The target is a DUF1722 domain-containing protein from Enterococcus.

Target sequence: MNVFAKRQQEWASLKYLVLSKSQQDYRGIRTLFSDNGWDERKEQQFRAYLQHAWSQPITKGNALNAYQHVWGYFKRKATEEEKRKYEELSNDFTLEQDEILPFLKELTLKYQEQYLLNARLLFPKEEE

Starting minibinder sequence: QLEPLTEAETAFAMRILSAYFEQGGETPDELSNLVRDSLKEANGGEVDEHLAERILQFLYFQV

In silico complex, binder last:
């Protein structure tokens, strides 16, 4: 697997966590991947965007936006009950009472959405 | 586990991705809708959901 493909896989795992912290950094990184080229300059920019994003707190607005992106993977296959539940949880959402995250993890496992199983927003790794 | 796209399917998928970015797409739902709309148009009003899922699996790592 070439470097560009490895960075695409890394980005896929990080994108919604980044989006939950910084829409600006999310869009900046998307631009880096908009063509198929990868070099040392892009590598440095990618790491700088990530470092900046990691320094940002999750905000309510950014978290809801990230969750809405993830919900898009289920919207067409979800049952009517699951659609109603997502709407209710979104209406009641706060950072202190985040019931959306566990619901989206449940849906990811139920529907076996392969590209979300590695998403750090949904399944964070413990830091060492 | 989904089967990789053929060369013709990949070319079709890349056209959809280009249109997605041209219209300012940002969400997986927008991409899913565009993929399905494109397949519907190509197949006379019907959507092969298995093909749609294969195309989306390929494209989600591109956006």
């Amino acid at each position: 697997m070439n470097v560009f493909a490895k960075r695409q896989q890394e980005w896929a795992s990080l994108k919604y966590l980044v989006l939950s912290k910084s829409q600006q950094d999310y869009r900046g990184i998307r631009t880096l991947f908009s063509d198929n080229g990868w070099d040392e300059r892009k590598e440095q920019q990618f790491r700088a965007y990530l470092q900046h994003a990691w320094s940002q707190p999750i905000t309510k607005g950014n978290a809801l936006n990230a969750y809405q992106h993830v919900w898009g993977y289920f919207k067409r296959k979800a049952t009517e009950e699951e659609k109603r539940k997502y709407e209710e949880l979104s209406n009641d959402f706060t950072l202190e009472q985040d019931e959306i995250l566990p619901f989206l993890k449940e849906l990811t496992l139920k529907y076996q959405e392969q590209y979300l199983l590695n998403a750090r927003l949904l399944f964070p790794k413990e830091e060492e | 586990q989904l089967e990789p796209l053929t060369e013709a399917e990949t070319a079709f998928a890349m056209r959809i991705l280009s249109a997605y970015f041209e219209q300012g797409g940002e969400t997986p739902d927008e991409l899913s809708n565009l993929v399905r709309d494109s397949l519907k148009e190509a197949n006379g009003g019907e959507v092969d959901e298995h093909l749609a899922e294969r195309i989306l699996q390929f494209l989600y790592f591109q956006v």

All structures and binding effects described here are computed predictions, not experimental findings.

The first step checks D29H in silico against the starting design, the initial reference, and it looks like a downgrade. In binder helix 2, a negatively charged side chain gives way to a larger, mostly neutral ring. Neither design is placed reliably on the target, so no contact explains the result.

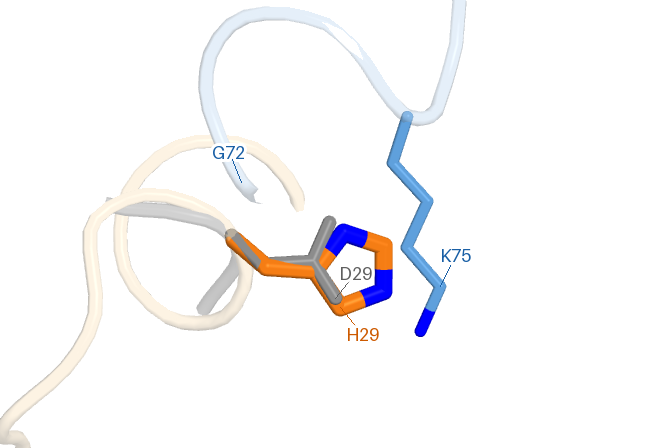
D29H with target Gly72 and Lys75, showing the old side chain in gray, the new one in orange and target residues in blue. Dashes in these pictures mark polar contacts in a single prediction; the text counts only contacts that most of the models share.

With F21D in place, the target is predicted to be engaged less well than by the reference. Both binding modes are uncertain, but aspartate lacks the hydrophobic surface of phenylalanine and forms helices poorly, which may unsettle binder helix 1.

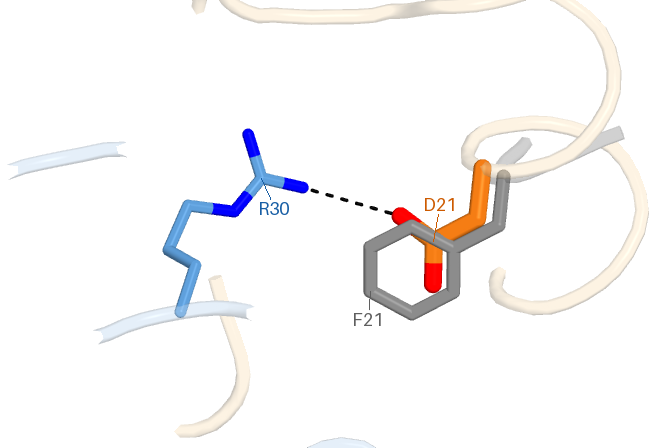
F21D, shown with target Arg30.

Y60R is introduced in binder helix 3, and the predicted outcome is a decline in binding. An aromatic ring becomes a flexible, positively charged chain. The ring may matter, although neither model is firm enough to identify its partners.

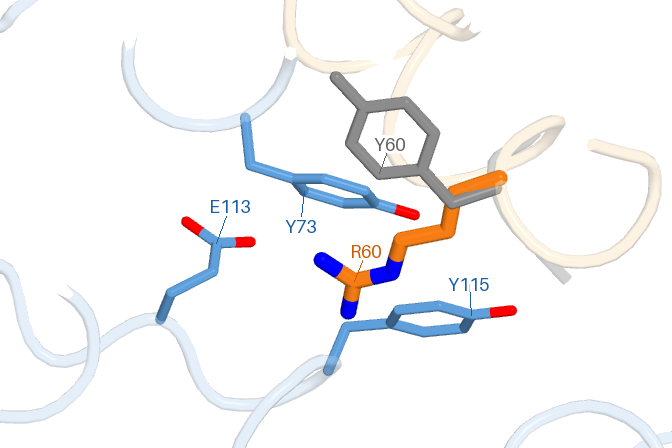
Y60R with target Tyr73, Glu113 and Tyr115.

Evaluated computationally, E26N appears to weaken binding. The substitution shortens and neutralizes a side chain in the loop between binder helices 1 and 2. Loss of the negative charge is a possible cause, but the docking is unresolved before and after.

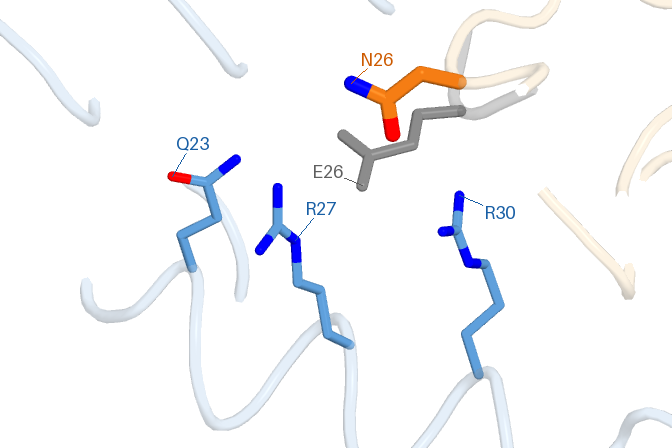
E26N with target Gln23, Arg27 and Arg30.

Carrying E26K, the binder is expected to engage the target worse than the reference does. There are again no dependable contacts. Since both removing and reversing the charge are unfavorable, this loop position may prefer an acid.

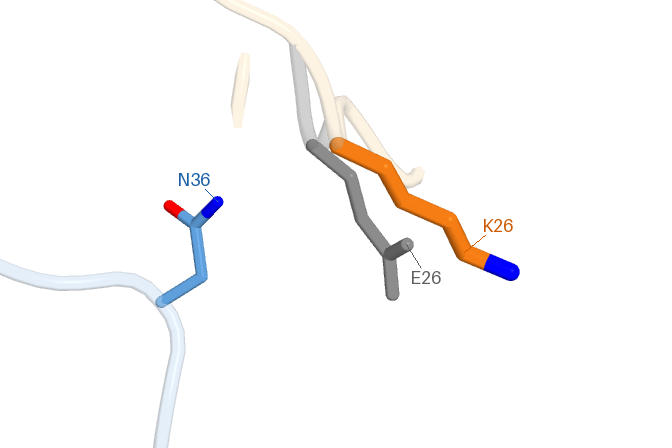
E26K with target Asn36, the old binder overlaid on the new pose.

The next step makes the substitution D29N, and modelled binding declines. Asparagine keeps roughly the size of aspartate without its charge. Taken with D29H, this suggests that the carboxylate is useful in binder helix 2, though the placement on the target remains uncertain.

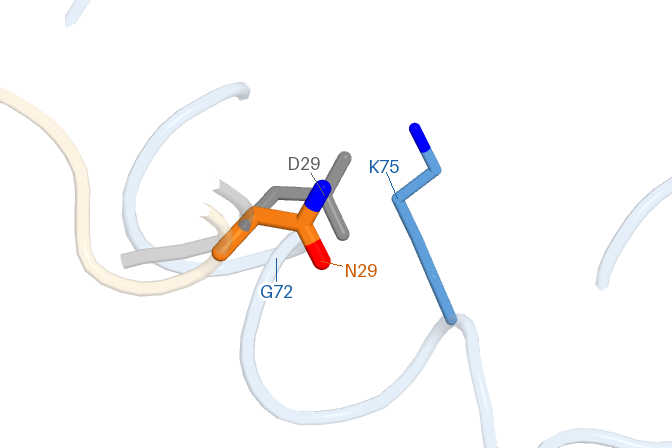
D29N with target Gly72 and Lys75.

In silico, Y20D looks like a downgrade. As with F21D next door, a large aromatic residue in binder helix 1 becomes a short acid. Poorer packing or helix stability could be responsible, but the models offer no reliable interface to examine.

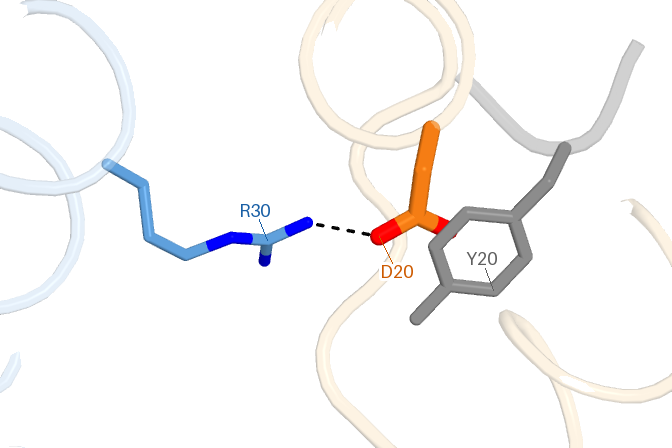
Y20D, shown with target Arg30.

With P28L in place, predicted engagement falls below that of the reference. Proline restricts the backbone at the start of binder helix 2, a position it often suits, whereas leucine is bulkier and more flexible. Neither complex is defined well enough to show whether this is the cause.

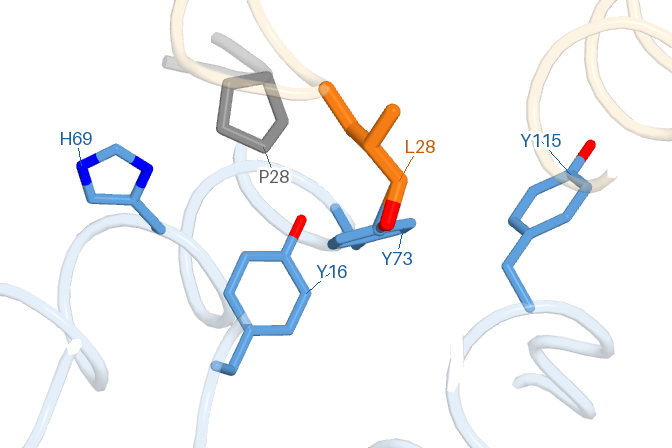
P28L with target Tyr16, His69, Tyr73 and Tyr115.

The binder next receives Y20I+F61A, and the computed outcome is a decline. Helices 1 and 3 each lose an aromatic ring. With no settled binding mode and neither substitution tested alone, the cost cannot be divided between them.

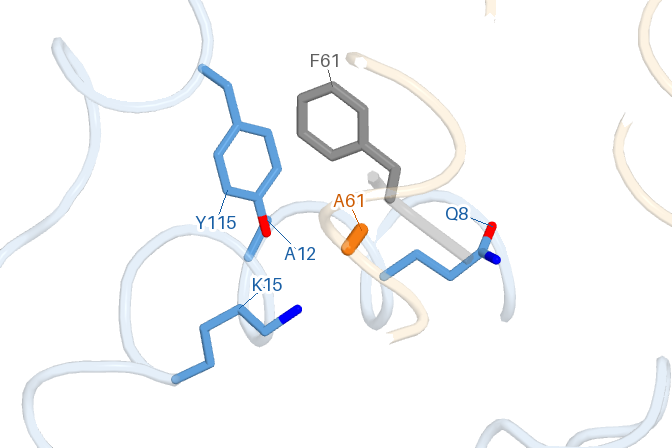
F61A with target Gln8, Ala12, Lys15 and Tyr115.

A computational check of T27Q+P28M points to weaker binding. Longer, more flexible side chains replace threonine and proline where the binder loop enters helix 2. The docking stays ambiguous. The result agrees with P28L in suggesting a role for the proline, although T27Q may also contribute.

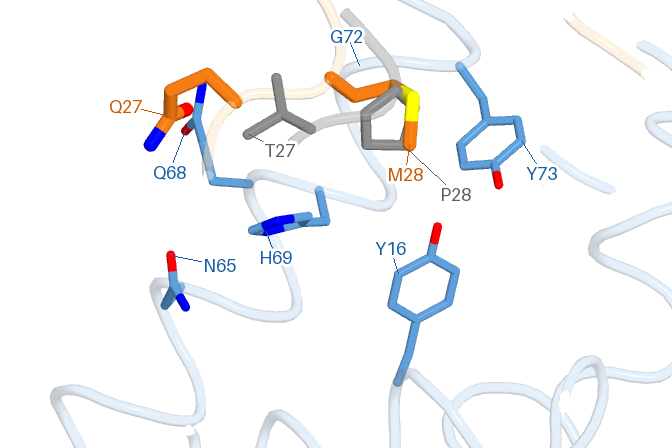
T27Q+P28M with target Tyr16, Asn65, Gln68, His69, Gly72 and Tyr73.

With E26D, the target is predicted to be engaged about as well as by the reference, which is retained. Contacts cannot be assigned in either design. Aspartate is tolerated where asparagine and lysine are not, implying that negative charge matters more than length at this loop position.

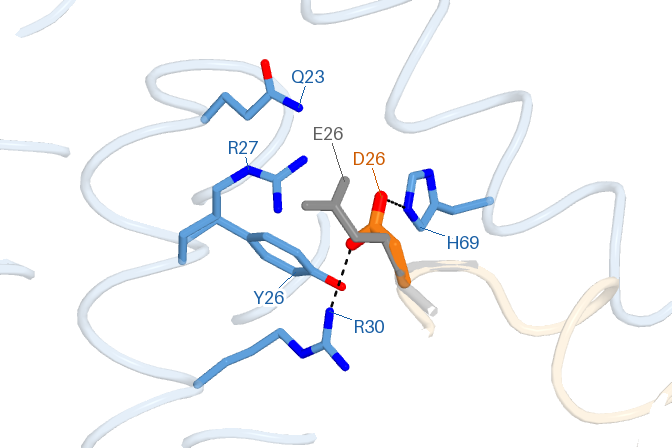
E26D with target Gln23, Tyr26, Arg27, Arg30 and His69.

F21Y+Y60V is applied, and predicted binding declines. Binder helix 1 gains a hydroxyl group, while helix 3 trades a ring for a small branched side chain. A need for an aromatic residue at position 60 would also fit Y60R, but the paired substitutions and uncertain docking leave this open.

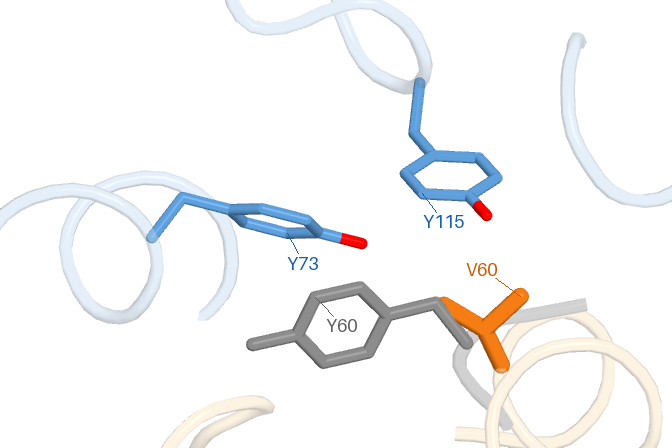
Y60V with target Tyr73 and Tyr115.

Checked in silico, L17R looks like a large upgrade. With leucine at this helix 1 position, the binder has no dependable placement. With arginine it adopts a defined one, in which binder Arg17 hydrogen bonds to the backbone of target Phe33 and Ser34. Arginine has the reach and the donor groups to meet backbone carbonyls, which the leucine side chain cannot bond to, and this plausibly anchors the complex. The L17R design becomes the reference.

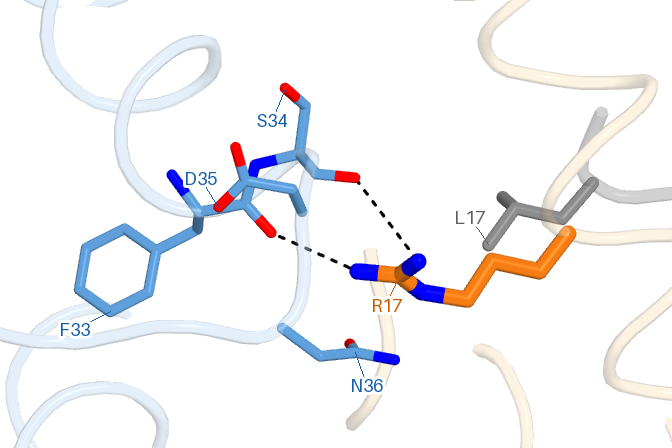
L17R with target Phe33, Ser34, Asp35 and Asn36.

With F61Y added, the target is predicted to be engaged better than by the reference. In binder helix 3, Phe61 rests against target Tyr115. Tyr61 keeps that contact, also packs against target Ala12, and forms a backbone hydrogen bond with target Gln8. Because that bond involves the backbone, the gain may reflect better seating of the residue more than direct bonding by the new hydroxyl. F61Y is carried forward.

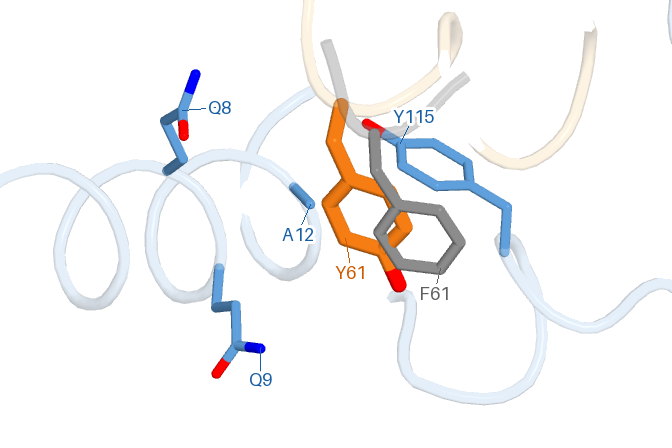
F61Y with target Gln8, Gln9, Ala12 and Tyr115.

The next step introduces R36K+Y61V, and the predicted outcome is a steep decline. In helix 2, binder Arg36 lies against target Arg76 despite their like charges, and Lys36 keeps the unfavorable charge pairing while losing the packing. Binder Val61 touches target Gln9 and Tyr115 but gives up the contact with Ala12 and the backbone hydrogen bond with Gln8. Either substitution could account for much of the loss, and neither is kept.

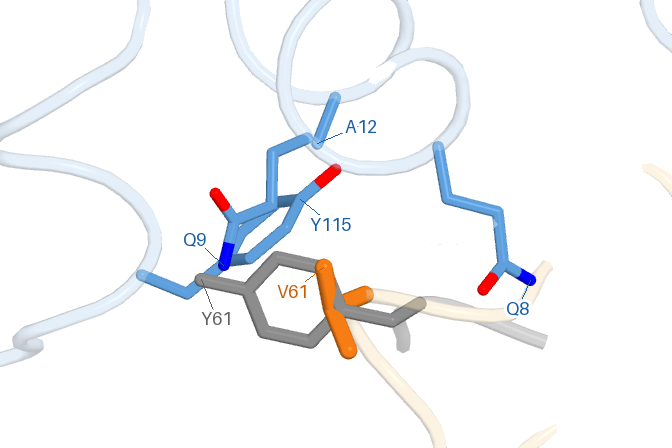
Y61V with target Gln8, Gln9, Ala12 and Tyr115.

In the calculations, G25L looks like a wash. Glycine and leucine at this binder loop position both make a backbone hydrogen bond to target Arg30, and the larger side chain adds no contact. An interaction made by the main chain would explain the indifference. The reference keeps Gly25.

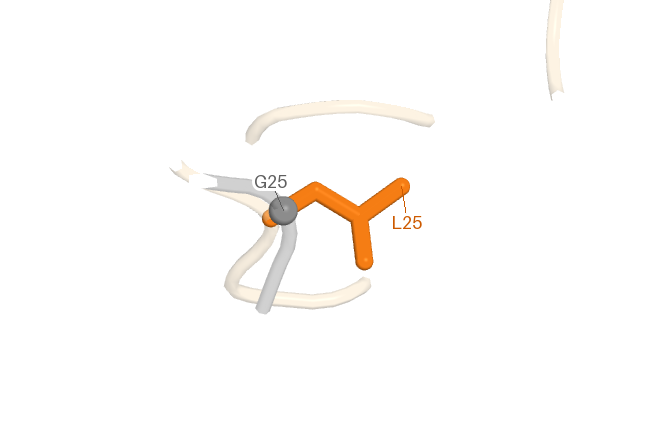
G25L, with no target residue near enough to be drawn.

With R17N+D29Y in place, modelled engagement is far worse than for the reference. Binder Arg17 hydrogen bonds to the backbone of target Ser34, whereas the shorter Asn17 makes no lasting contact. Binder Asp29 forms a salt bridge with target Lys75, which Tyr29 exchanges for packing against target Gly72 and Lys75. A hydrogen bond also appears between binder Ser32 and target Arg76, but the new contacts evidently do not compensate. Earlier single substitutions suggest that both losses could matter, although their shares are unknown. The reference is unchanged.

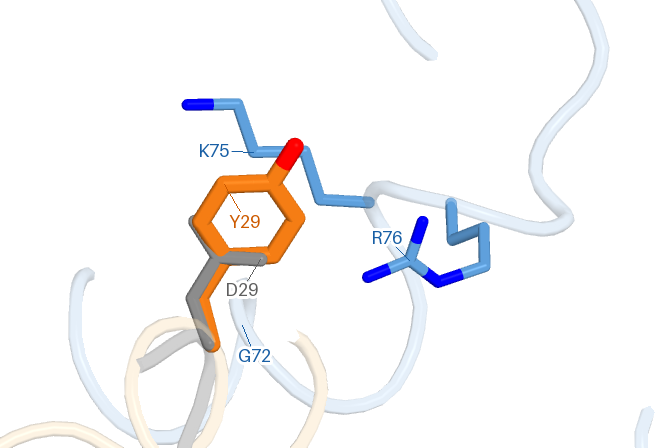
D29Y with target Gly72, Lys75 and Arg76.

The binder receives R36H+Q57F, and the predicted outcome is an improvement. Binder His36 preserves the packing against target Arg76 and replaces the like-charge pairing with a hydrogen bond. In helix 3, binder Gln57 hydrogen bonds to target Glu113, while Phe57 instead lies against target Gln114 and Tyr115. A close approach between the negative charges of binder Glu53 and target Glu113 also disappears. Reduced repulsion and added aromatic packing are both plausible causes, and neither substitution can be credited alone. Both are carried forward.

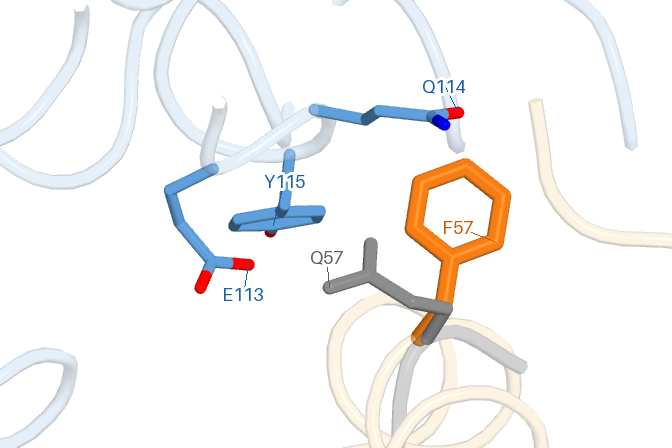
Q57F with target Glu113, Gln114 and Tyr115.

The best design in the series carries L17R+R36H+Q57F+F61Y. It is predicted to bind far better than the starting design, and its interface is modelled with confidence.

Final sequence: QLEPLTEAETAFAMRIRSAYFEQGGETPDELSNLVHDSLKEANGGEVDEHLAERILFFLYYQV

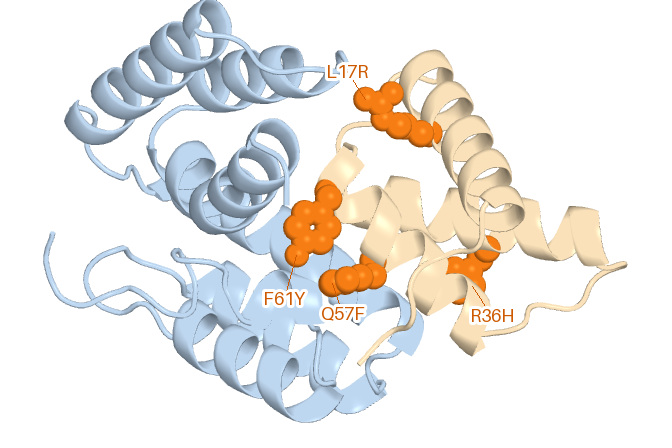
The whole final complex, with the target in pale blue, the binder in pale orange and the side chains that differ from the start as orange spheres.

Against this target, the predictions favor a binder that combines a polar anchor, charge complementarity and aromatic packing. The anchor is binder Arg17, a long hydrogen bond donor that reaches the target backbone at Ser34. It is the only single substitution to give a large predicted gain.

The binder loop and helix 2 face a basic surface and appear best served by acidic or neutral polar groups. Binder Glu26 forms a salt bridge with target Arg27, and binder Asp29 forms one with target Lys75, which may explain why every variant that removes either charge fares worse while E26D is tolerated. Binder Asn33 and His36 hydrogen bond to target Arg76. Binder Thr27 and Pro28 sit against target His69, with the proline also meeting target Tyr73. Binder Gly25 and Val63 contact target Arg30 through backbone hydrogen bonds, and position 25 accepts leucine without benefit.

On helix 3, the predictions favor aromatic residues gathered around target Tyr115, which binder Phe57, Tyr60 and Tyr61 all touch. Tyr60 also packs against target Tyr73 and makes backbone hydrogen bonds with target Lys15 and Tyr115. At position 61, tyrosine is preferred to phenylalanine and extends the interface to target Gln8, Gln9 and Ala12.

The predictions argue against neutralizing binder positions 26 and 29, replacing Pro28, or putting aspartate in place of Tyr20 or Phe21, which may support the fold since neither has a steady target contact in the final model. On evidence that comes partly from paired substitutions, they also disfavor a shorter side chain at position 17, loss of the rings at positions 60 and 61, and a positive charge facing target Arg76.